Reading a nanobody interface with TFB5

Target, general transcription and DNA repair factor IIH subunit TFB5 from Heterotrichida: MVKKSEGIFICCDEPIKQYLRYLDQNHKFIIRDLGEGQLFIRQDAIKSVKEWVEEYLDQQTFRKPESANNFTN

Starting nanobody: QVQLVESGGGSVQAGGSLRLSCAASGSIDSNYAMGWFRQAPGKEREGVAALRLRDGSTYYANSVKGRFTVSLDNAKNTVYLQMNSLKPEDTALYYCAAGGPIGSRGSLVFEYQYWGQGTQVTVSA

Computed backbone of the complex, before any changes:
């Protein structure tokens, strides 16, 4: 039996972290805020985070091939 | 499988400097991020610095920005953390971590899949 949620450590820049924290208000997937650009999230949230990051990119109007770096701020 | 080995920890007085190394064995994808975390006794593990291997982009915790520098020696698969102006609050077990991006579009979010055993840094007042 799993006694508590399994978690994943992730790294991102601060604007993406703030976007994910905003989504966390409703979706409750962040287990712990680890400081600047670092989060500990539920393992079952990985697919959702992938989708939300893609939505973030679409909102920023930057469209790049998958092989390109794409940090904006 | 990637193995990470930290080195360079030790004791130093406040105001001093240390340089941590994290050597990665095995194949490291250029799409990976490598980073440093730390954990003091009785506290939560926190992020310190990270580096994206493809372009060398760096990220820092505000508490260390301006004092710590993360860098990469790509030929040796080794990431360094140069720690200057150390404070007693920097005392912790420092971990190296590495992992790849979440998703297929750009490398904006990275999952740390591999972890070292940690190296102790102790800063005396």
């Amino acid at each position: 039996m799993v006694k508590k949620s399994e978690g994943i450590f992730i790294c991102c820049d601060e604007p993406i972290k703030q976007y994910l924290r905003y989504l966390d208000q409703n979706h409750k997937f962040i287990i712990r805020d680890l400081g600047e650009g670092q989060l500990f999230i539920r393992q079952d949230a990985i697919k959702s985070v992938k989708e939300w990051v893609e939505e973030y990119l679409d909102q920023q109007t930057f469209r790049k091939p998958e092989s390109a770096n794409n940090f904006t701020n | 499988q990637v193995q990470l080995v930290e080195s360079g920890g030790g004791s130093v007085q406040a105001g001093g400097s240390l340089r941590l190394s994290c050597a990665a064995s095995g194949s490291i994808d250029s799409n990976y991020a490598m980073g440093w975390f730390r954990q003091a006794p009785g506290k939560e593990r926190e992020g310190v610095a990270a580096l994206r291997l493809r372009d060398g982009s760096t990220y820092y915790a505000n508490s260390v920005k301006g004092r710590f520098t993360v860098s990469l020696d790509n030929a040796k698969n080794t990431v360094y953390l140069q720690m200057n102006s150390l404070k007693p609050e920097d005392t912790a077990l420092y971990y190296c971590a590495a992992g790849g991006p979440i998703g297929s579009r750009g490398s904006l979010v990275f999952e740390y899949q591999y972890w070292g055993q940690g190296t102790q840094v102790t800063v005396s007042a």

The site combines a target strand, running from Ile8 to Cys12 and followed by Asp13, with a helical face bearing Ile46, Lys50, Val53, Leu57 and Asp58. In the binder's CDR3 loop, Phe110 and Tyr112 pair backbone to backbone with the strand, while Ile102, Arg105, Leu108 and Val109 meet the helices. The binder's framework covers target Phe9 and forms a salt bridge to target Arg32.

All structures and outcomes here are model predictions, and experiments might disagree. Numbering is sequential along each chain, not an antibody scheme. Every swap is in the binder, and each variant is built on and compared with the best design so far, the incumbent.

1. Problem: What does Gly103→Thr + Leu108→Tyr + Phe110→Tyr + Gln113→Lys do? In CDR3, Gly103 grazes target Lys50, Leu108 rests on target Ile16 and Leu57, Phe110 pairs with target Cys11, and Gln113 has no lasting partner. Solution: The modelled interface improves, and this variant becomes the incumbent. Thr103 lies against target Val53 and Glu54, and binder Ser104 gains a hydrogen bond to that glutamate. Tyr108 retains only target Leu57, Tyr110 preserves the pairing, and Lys113 stays free. Better helix coverage may help, but no swap is isolated.

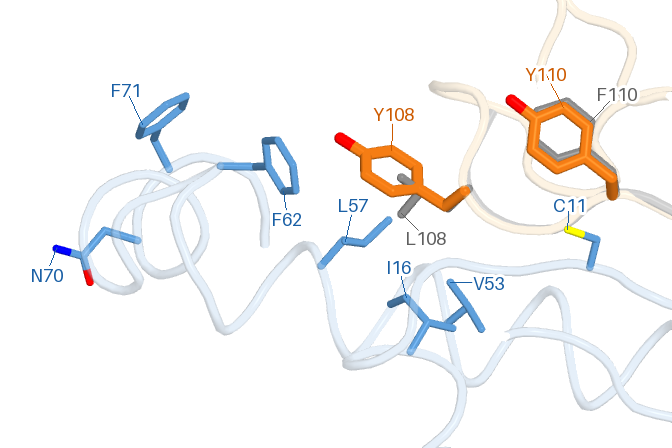
Leu108→Tyr + Phe110→Tyr near target Cys11, Ile16 and Leu57, with old side chains gray, new ones orange and target residues blue. These views use one predicted model apiece and draw its polar contacts as dashes; only those that persist from model to model count as bonds in the text.

2. Problem: Val109 nestles among target Ile10, Cys12 and Val53. What follows from Val109→Pro? Solution: The modelled interface deteriorates sharply, and no reliable binding arrangement emerges. Proline restricts the backbone and lacks an amide hydrogen, which may disturb the neighboring strand pairing.

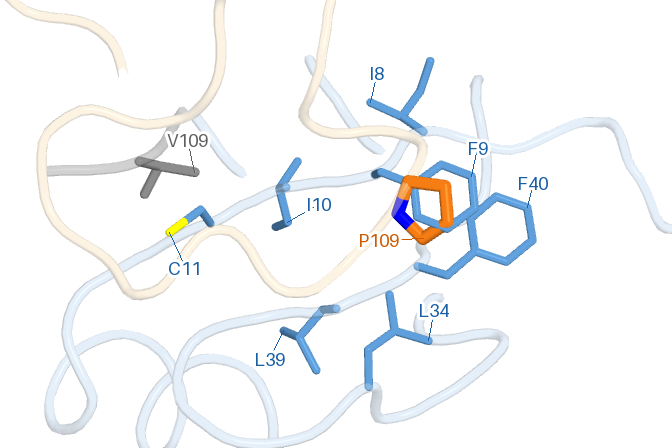
Val109→Pro, overlaid on the earlier pose, near target Phe9, Ile10 and Cys11.

3. Problem: How does Tyr59→Trp + Ile102→Leu + Ser104→Arg fare? Tyr59, in CDR2, touches target Cys11 and hydrogen-bonds to target Asp13. Ile102 covers target Ile46, Val49 and Lys50, and Ser104 bonds to target Glu54. Solution: The modelled interface deteriorates. Trp59 moves to target Glu36 and Gln38, and Leu102 loses target Val49. These losses may outweigh new bonds from Arg104 to target Glu54 and from the Tyr108 backbone to target Asp13.

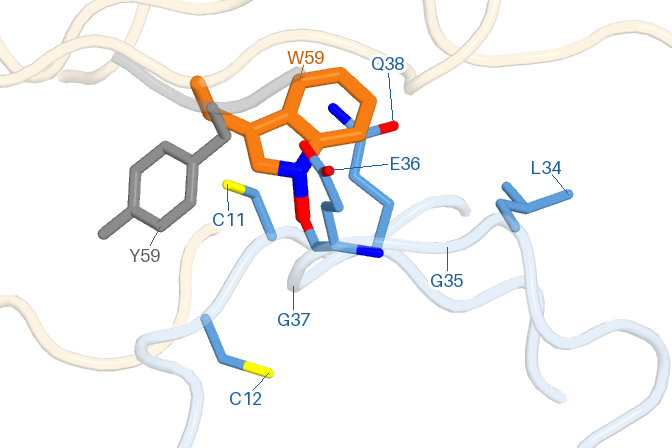
Tyr59→Trp near target Cys11, Glu36 and Gln38.

4. Problem: Tyr108 leans on target Leu57. What happens when Tyr108→Gly removes its side chain? Solution: The modelled interface improves, giving a new incumbent. Gly108 only brushes the target around Cys11 to Asp13, Ile16, Val53 and Leu57, while binder Arg105 settles onto that leucine. The ring probably fits poorly in this loop arrangement.

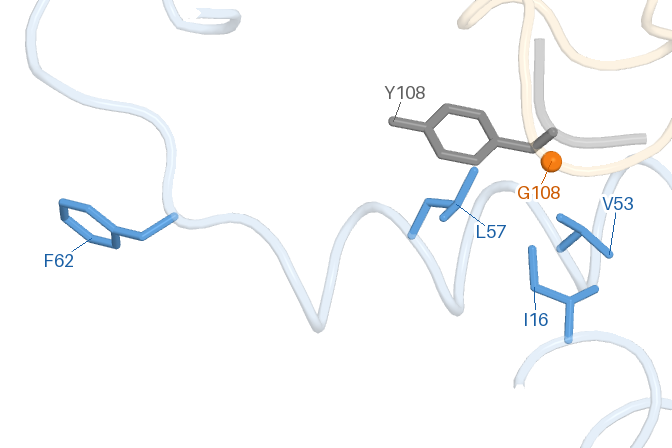
Tyr108→Gly near target Ile16, Val53 and Leu57.

5. Problem: Gly108 makes only glancing contacts, while Tyr112 pairs with target Phe9 and lies along target Ile10 and Cys11. What comes of Gly108→Tyr + Tyr112→Phe? Solution: Here the modelled interface deteriorates. Phe112 keeps the same partners, but Tyr108 occupies target Ile16 and Leu57, and binder Arg105 leaves that leucine. The returning ring is the likelier cause, though the missing hydroxyl at 112 may contribute.

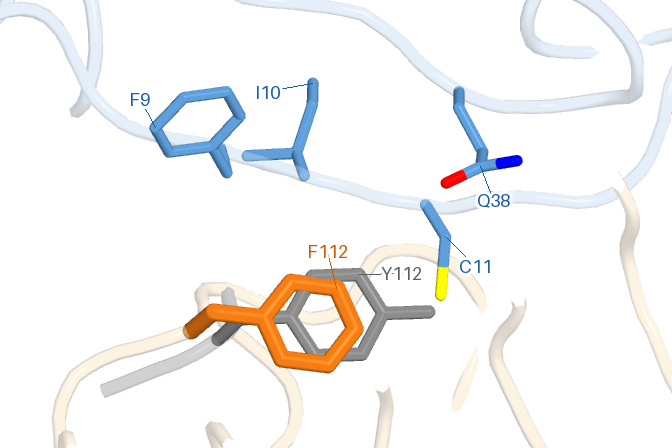
Tyr112→Phe near target Phe9, Ile10, Cys11 and Gln38.

6. Problem: What is the effect of Ile102→Leu + Val109→Pro + Glu111→Ala + Tyr112→Pro? Ile102 touches target Ile46 and Lys50, Val109 target Ile10 and Val53, and Glu111 target Ile8. Tyr112 pairs with target Phe9. Solution: The modelled interface deteriorates severely, leaving no dependable pose. Proline at 112 cannot donate a backbone hydrogen bond, so the pairing plausibly suffers, and Pro109 is already harmful alone.

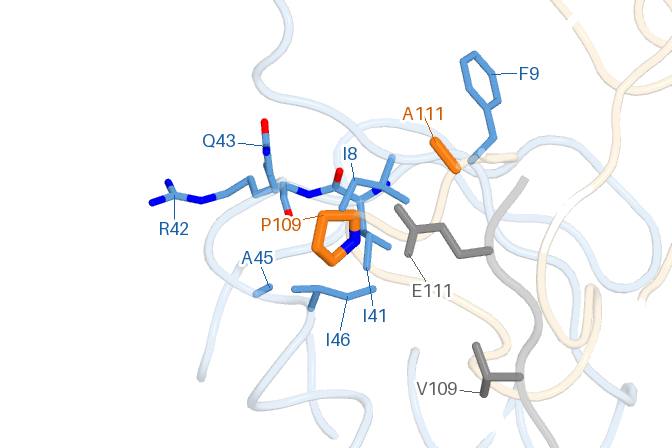
Val109→Pro + Glu111→Ala, overlaid on the earlier pose, near target Ile8, Phe9 and Ile46.

7. Problem: In CDR2, Ala50 skims target Cys11 and Gln38, and Arg52 forms a salt bridge with target Asp13. Thr103 covers target Val53 and Glu54, and Tyr110 lies on target Cys11. How does Ala50→Thr + Arg52→His + Thr103→Gly + Tyr110→Thr compare? Solution: A large deterioration of the modelled interface follows. Thr50 and His52 lack steady partners, Gly103 hardly reaches the helix, and Thr110 keeps only its backbone bond. Lost charge pairing and lost packing probably add up.

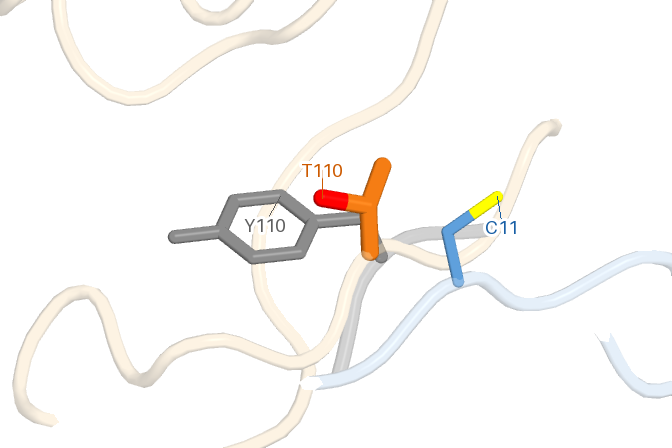
Tyr110→Thr beside target Cys11.

8. Problem: Thr103 sits on target Val53 and Glu54, while Arg105 covers target Leu57 and forms a salt bridge with target Asp58. What does Thr103→Pro + Arg105→Gly bring? Solution: The modelled interface deteriorates. Pro103 keeps the packing, but Gly105 has no stable contact, and binder Ser104 loses its backbone bond to target Glu54. Removing a positive charge from this acidic helix face is a likely cost.

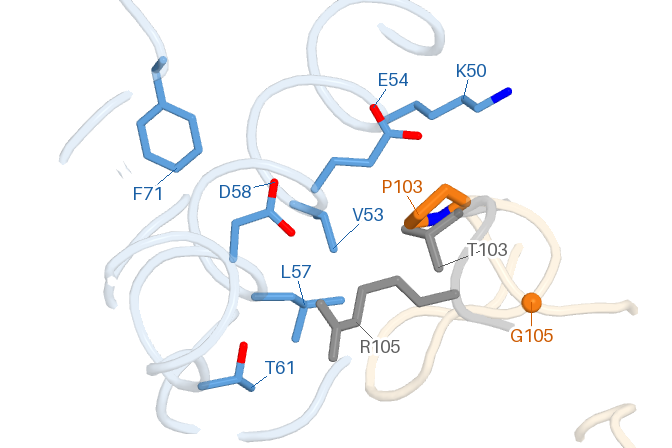
Thr103→Pro + Arg105→Gly near target Val53, Glu54, Leu57 and Asp58.

9. Problem: Arg52 pairs its charge with target Asp13, and Ser107 in CDR3 grazes target Leu57. What results from Arg52→Lys + Ser107→Asn? Solution: The modelled interface improves, and both swaps are carried forward. Lys52 keeps the salt bridge and Asn107 remains a marginal contact, so the contacts do not explain the gain.

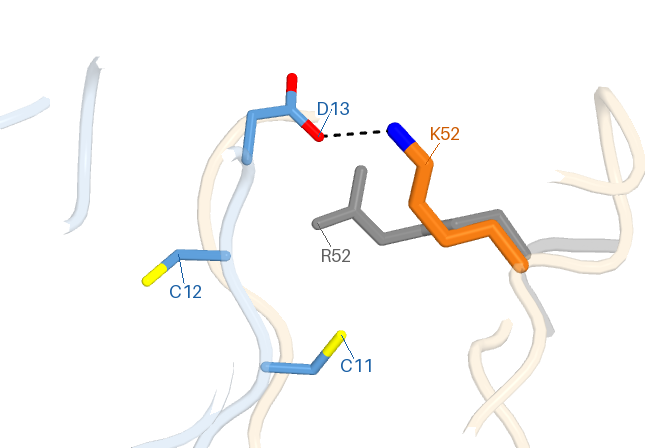
Arg52→Lys near target Cys11, Cys12 and Asp13.

10. Problem: Where does Lys52→Arg + Val109→Pro + Glu111→Ala + Lys113→Pro lead? Lys52 bridges to target Asp13, Val109 touches target Ile10 and Val53, Glu111 touches target Ile8, and Lys113 is unengaged. Solution: The modelled interface deteriorates greatly, and the binder shifts. Pro109 meets target Cys12, Ile16 and Val53, and Ala111 stays on target Ile8. Arg52 and Pro113 have no lasting partners, and binder Arg45 loses target Phe9 and Arg32. The prolines may distort how the loop presents the binder.

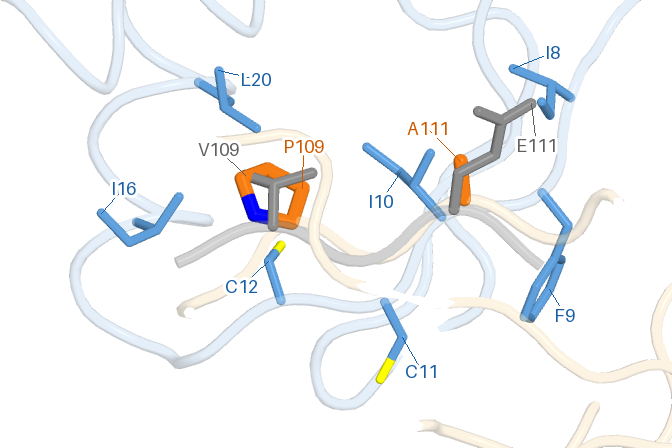
Val109→Pro + Glu111→Ala near target Ile8, Ile10, Cys12 and Ile16.

11. Problem: Ile102 rests on target Ile46 and Lys50, and Val109 on target Ile10 and Val53. Tyr110 and Tyr112 pair with the strand, the latter also bonding to target Gln38. What does Ile102→Ala + Val109→Met + Tyr110→Ile + Tyr112→Arg do? Solution: With no credible pose left, the modelled interface deteriorates markedly. Removing both rings while reshaping the hydrophobic contacts probably disrupts the core, though no single swap can be blamed.

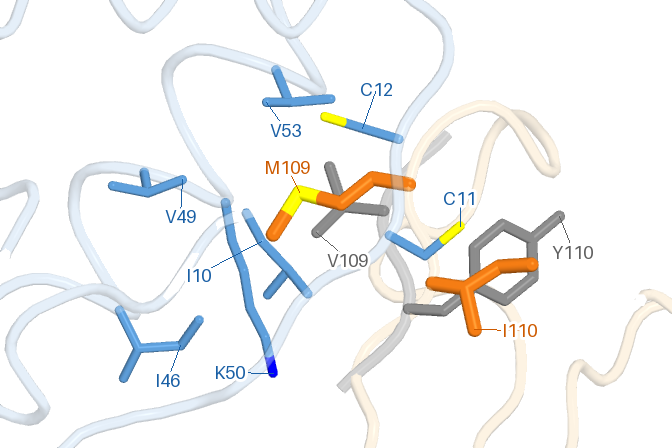
Val109→Met + Tyr110→Ile near target Ile10, Cys11, Cys12 and Val53.

12. Problem: Gly108 lightly touches target Cys11, Cys12, Asp13 and Ile16. How does Gly108→Tyr fare? Solution: The modelled interface deteriorates. Tyr108 packs against target Leu57, and binder Arg105 gains a bond to the backbone of target Glu54. As in variant 4, glycine seems preferable to a ring facing the helix.

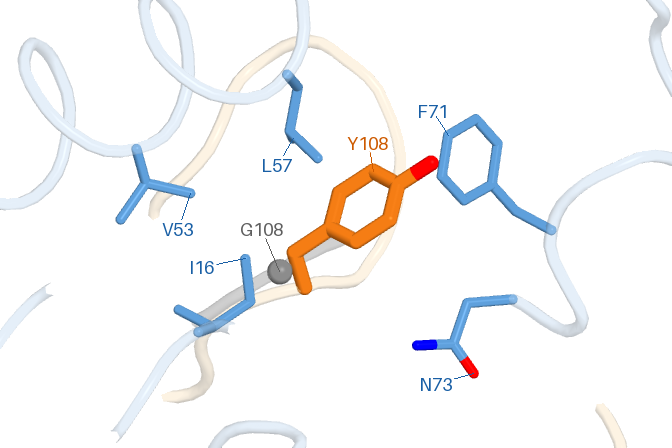
Gly108→Tyr near target Ile16, Val53 and Leu57.

13. Problem: Tyr59 contacts target Cys11, Glu36 and Gly37 and bonds to target Asp13. Asn107 grazes target Leu57, and Gly108 skims the end of the strand. What follows from Tyr59→Arg + Asn107→Gly + Gly108→Tyr? Solution: The modelled interface improves, and this variant takes over as incumbent in a shifted pose. Arg59 replaces binder Lys52 in the salt bridge to target Asp13. Tyr108 now lies along target Cys11 to Asp13, bonding backbone to backbone with the aspartate, and the framework gains contacts with target Cys11, Leu34 and Gln38. Gly107 still only grazes the helix, but its flexibility may let the ring relocate. Since Tyr108 alone is unfavorable, one or both companion swaps must matter.

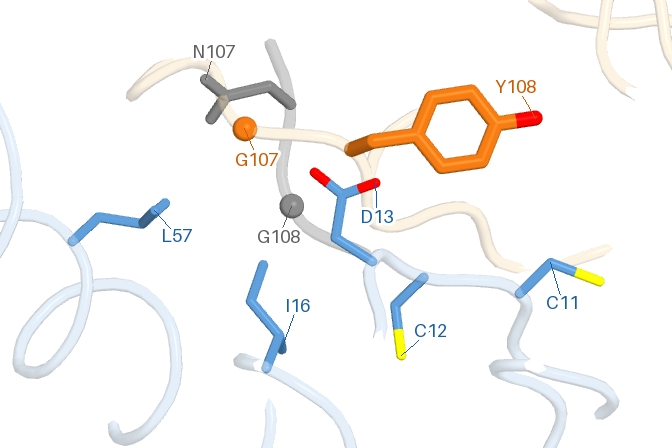
Gly108→Tyr + Asn107→Gly near target Cys11, Cys12, Asp13 and Leu57.

14. Problem: What comes of Arg105→Lys + Tyr108→Met + Glu111→Asp? Arg105 lies on target Glu54 and bridges to target Asp58, Tyr108 follows the strand, and Glu111 reaches target Ile8, Ile10 and Ile46. Solution: The modelled interface deteriorates steeply. Lys105 keeps the salt bridge, but Met108 turns to target Ile16 and Leu57, and the shorter Asp111 reaches only target Ile8. The recent framework contacts vanish, suggesting that these swaps undo the new arrangement.

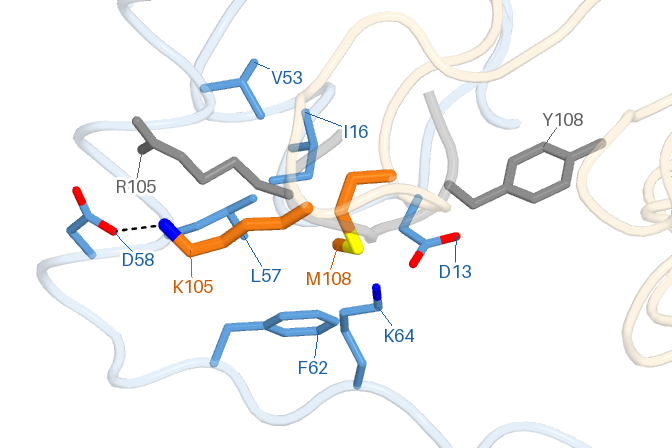
Tyr108→Met + Arg105→Lys near target Asp13, Ile16, Leu57 and Asp58.

15. Problem: Val109 now touches target Cys12 and Ile16, and Glu111 spans target Ile8, Ile10 and Ile46. How does Val109→Pro + Glu111→Ala compare? Solution: The modelled interface deteriorates. Pro109 meets target Ile16 and Val53, Ala111 keeps only target Ile8, and binder Arg59 loses its salt bridge. A stiffer backbone and a shorter side chain may both loosen the fit.

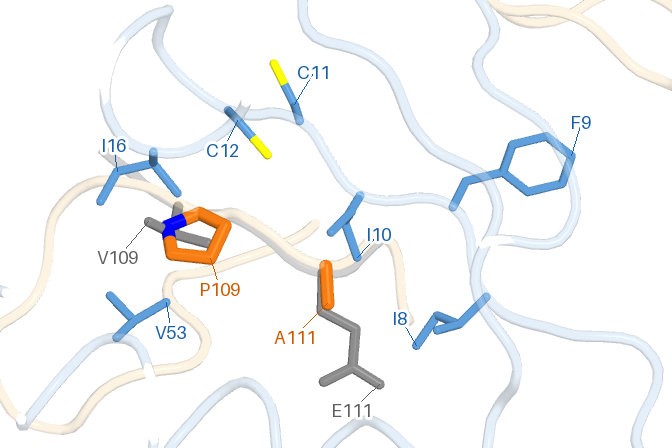
Val109→Pro + Glu111→Ala near target Ile8, Ile10, Ile16 and Val53.

16. Problem: With Val109 against target Cys12 and Ile16, what does Val109→Pro do alone? Solution: The modelled interface deteriorates drastically, and the binder cannot be placed with confidence. Proline again appears ill-suited beside the paired strand. Why adding Ala111 softens the damage in variant 15 is unclear.

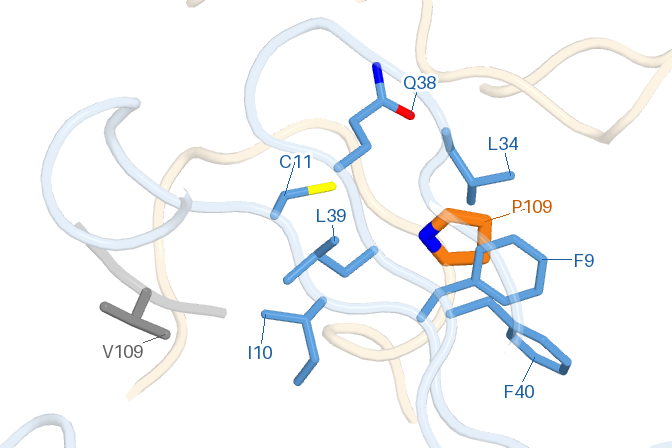
Val109→Pro, overlaid on the earlier pose, near target Phe9, Ile10 and Cys11.

17. Problem: Thr103 both packs against target Glu54 and hydrogen-bonds to it. What is the effect of Thr103→Gly? Solution: The modelled interface deteriorates by a wide margin. Gly103 merely brushes target Lys50 and Glu54, the pose moves, and binder Glu44 loses its salt bridge to target Arg32. New salt bridges elsewhere do not compensate, so threonine may help position the whole binder.

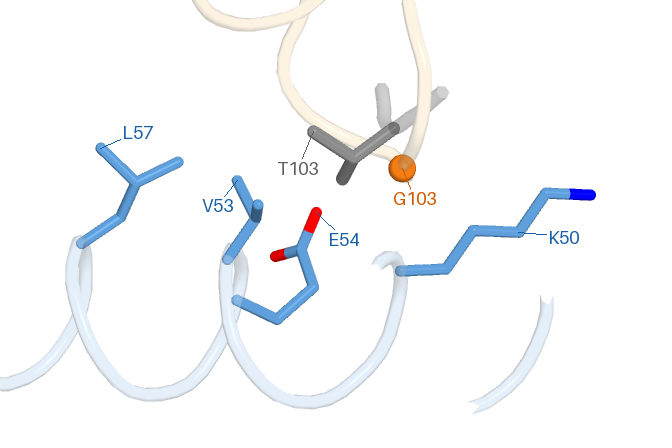
Thr103→Gly near target Lys50, Val53 and Glu54.

18. Problem: Thr103 presents its hydroxyl to target Glu54. What happens with Thr103→His? Solution: Again the modelled interface deteriorates heavily. His103 packs against target Val53 and Glu54 without the hydrogen bond, the binder shifts, and framework contacts with target Cys11, Leu34 and Gln38 disappear. Both small size and a hydroxyl appear to matter here.

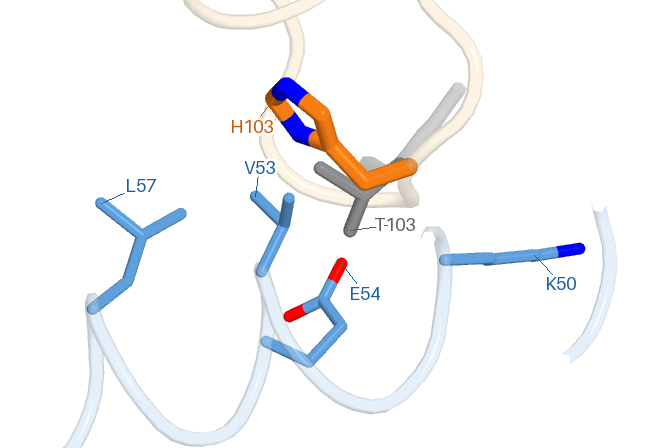
Thr103→His near target Lys50, Val53 and Glu54.

Variant 13 is the best overall, with a confidently modelled interface that is predicted to be far better than the starting one. It carries Arg52→Lys + Tyr59→Arg + Gly103→Thr + Ser107→Gly + Leu108→Tyr + Phe110→Tyr + Gln113→Lys.

Final nanobody: QVQLVESGGGSVQAGGSLRLSCAASGSIDSNYAMGWFRQAPGKEREGVAALKLRDGSTRYANSVKGRFTVSLDNAKNTVYLQMNSLKPEDTALYYCAAGGPITSRGGYVYEYKYWGQGTQVTVSA

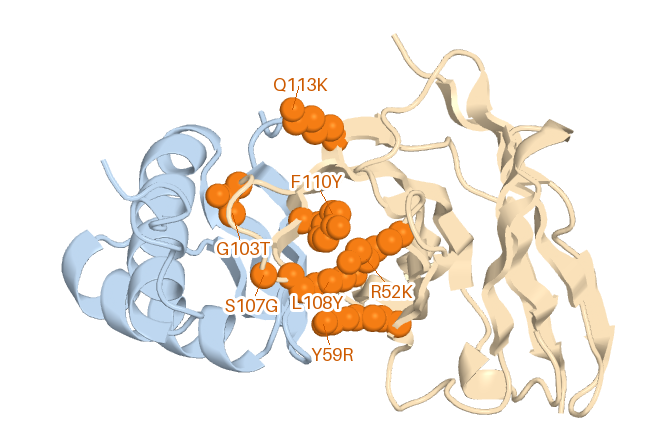
The final complex, with the target pale blue, the binder pale orange and side chains that differ from the start as orange spheres.

Against this target, the predictions favor a CDR3 that extends the target's sheet, with binder Tyr108, Tyr110 and Tyr112 bonding through their backbones to target Asp13, Cys11 and Phe9. Hydrophobic Ile102 and Val109 cover the adjoining helices, the long Glu111 side chain reaches the target's isoleucines, and framework Phe37, Arg45 and Trp115 surround target Phe9. Around this core, the favored design places Thr103 against target Glu54, positive side chains at 59 and 105 against target Asp13 and Asp58, and Glu44 against target Arg32.

The predictions disfavor proline at binder position 109, glycine or histidine at 103, and combined swaps that strip away the strand's aromatic partners or the salt bridges. Position 108 depends on its surroundings: glycine does better than a tyrosine facing target Leu57, while tyrosine is favored when, accompanied by Gly107 and Arg59, it lies along the strand.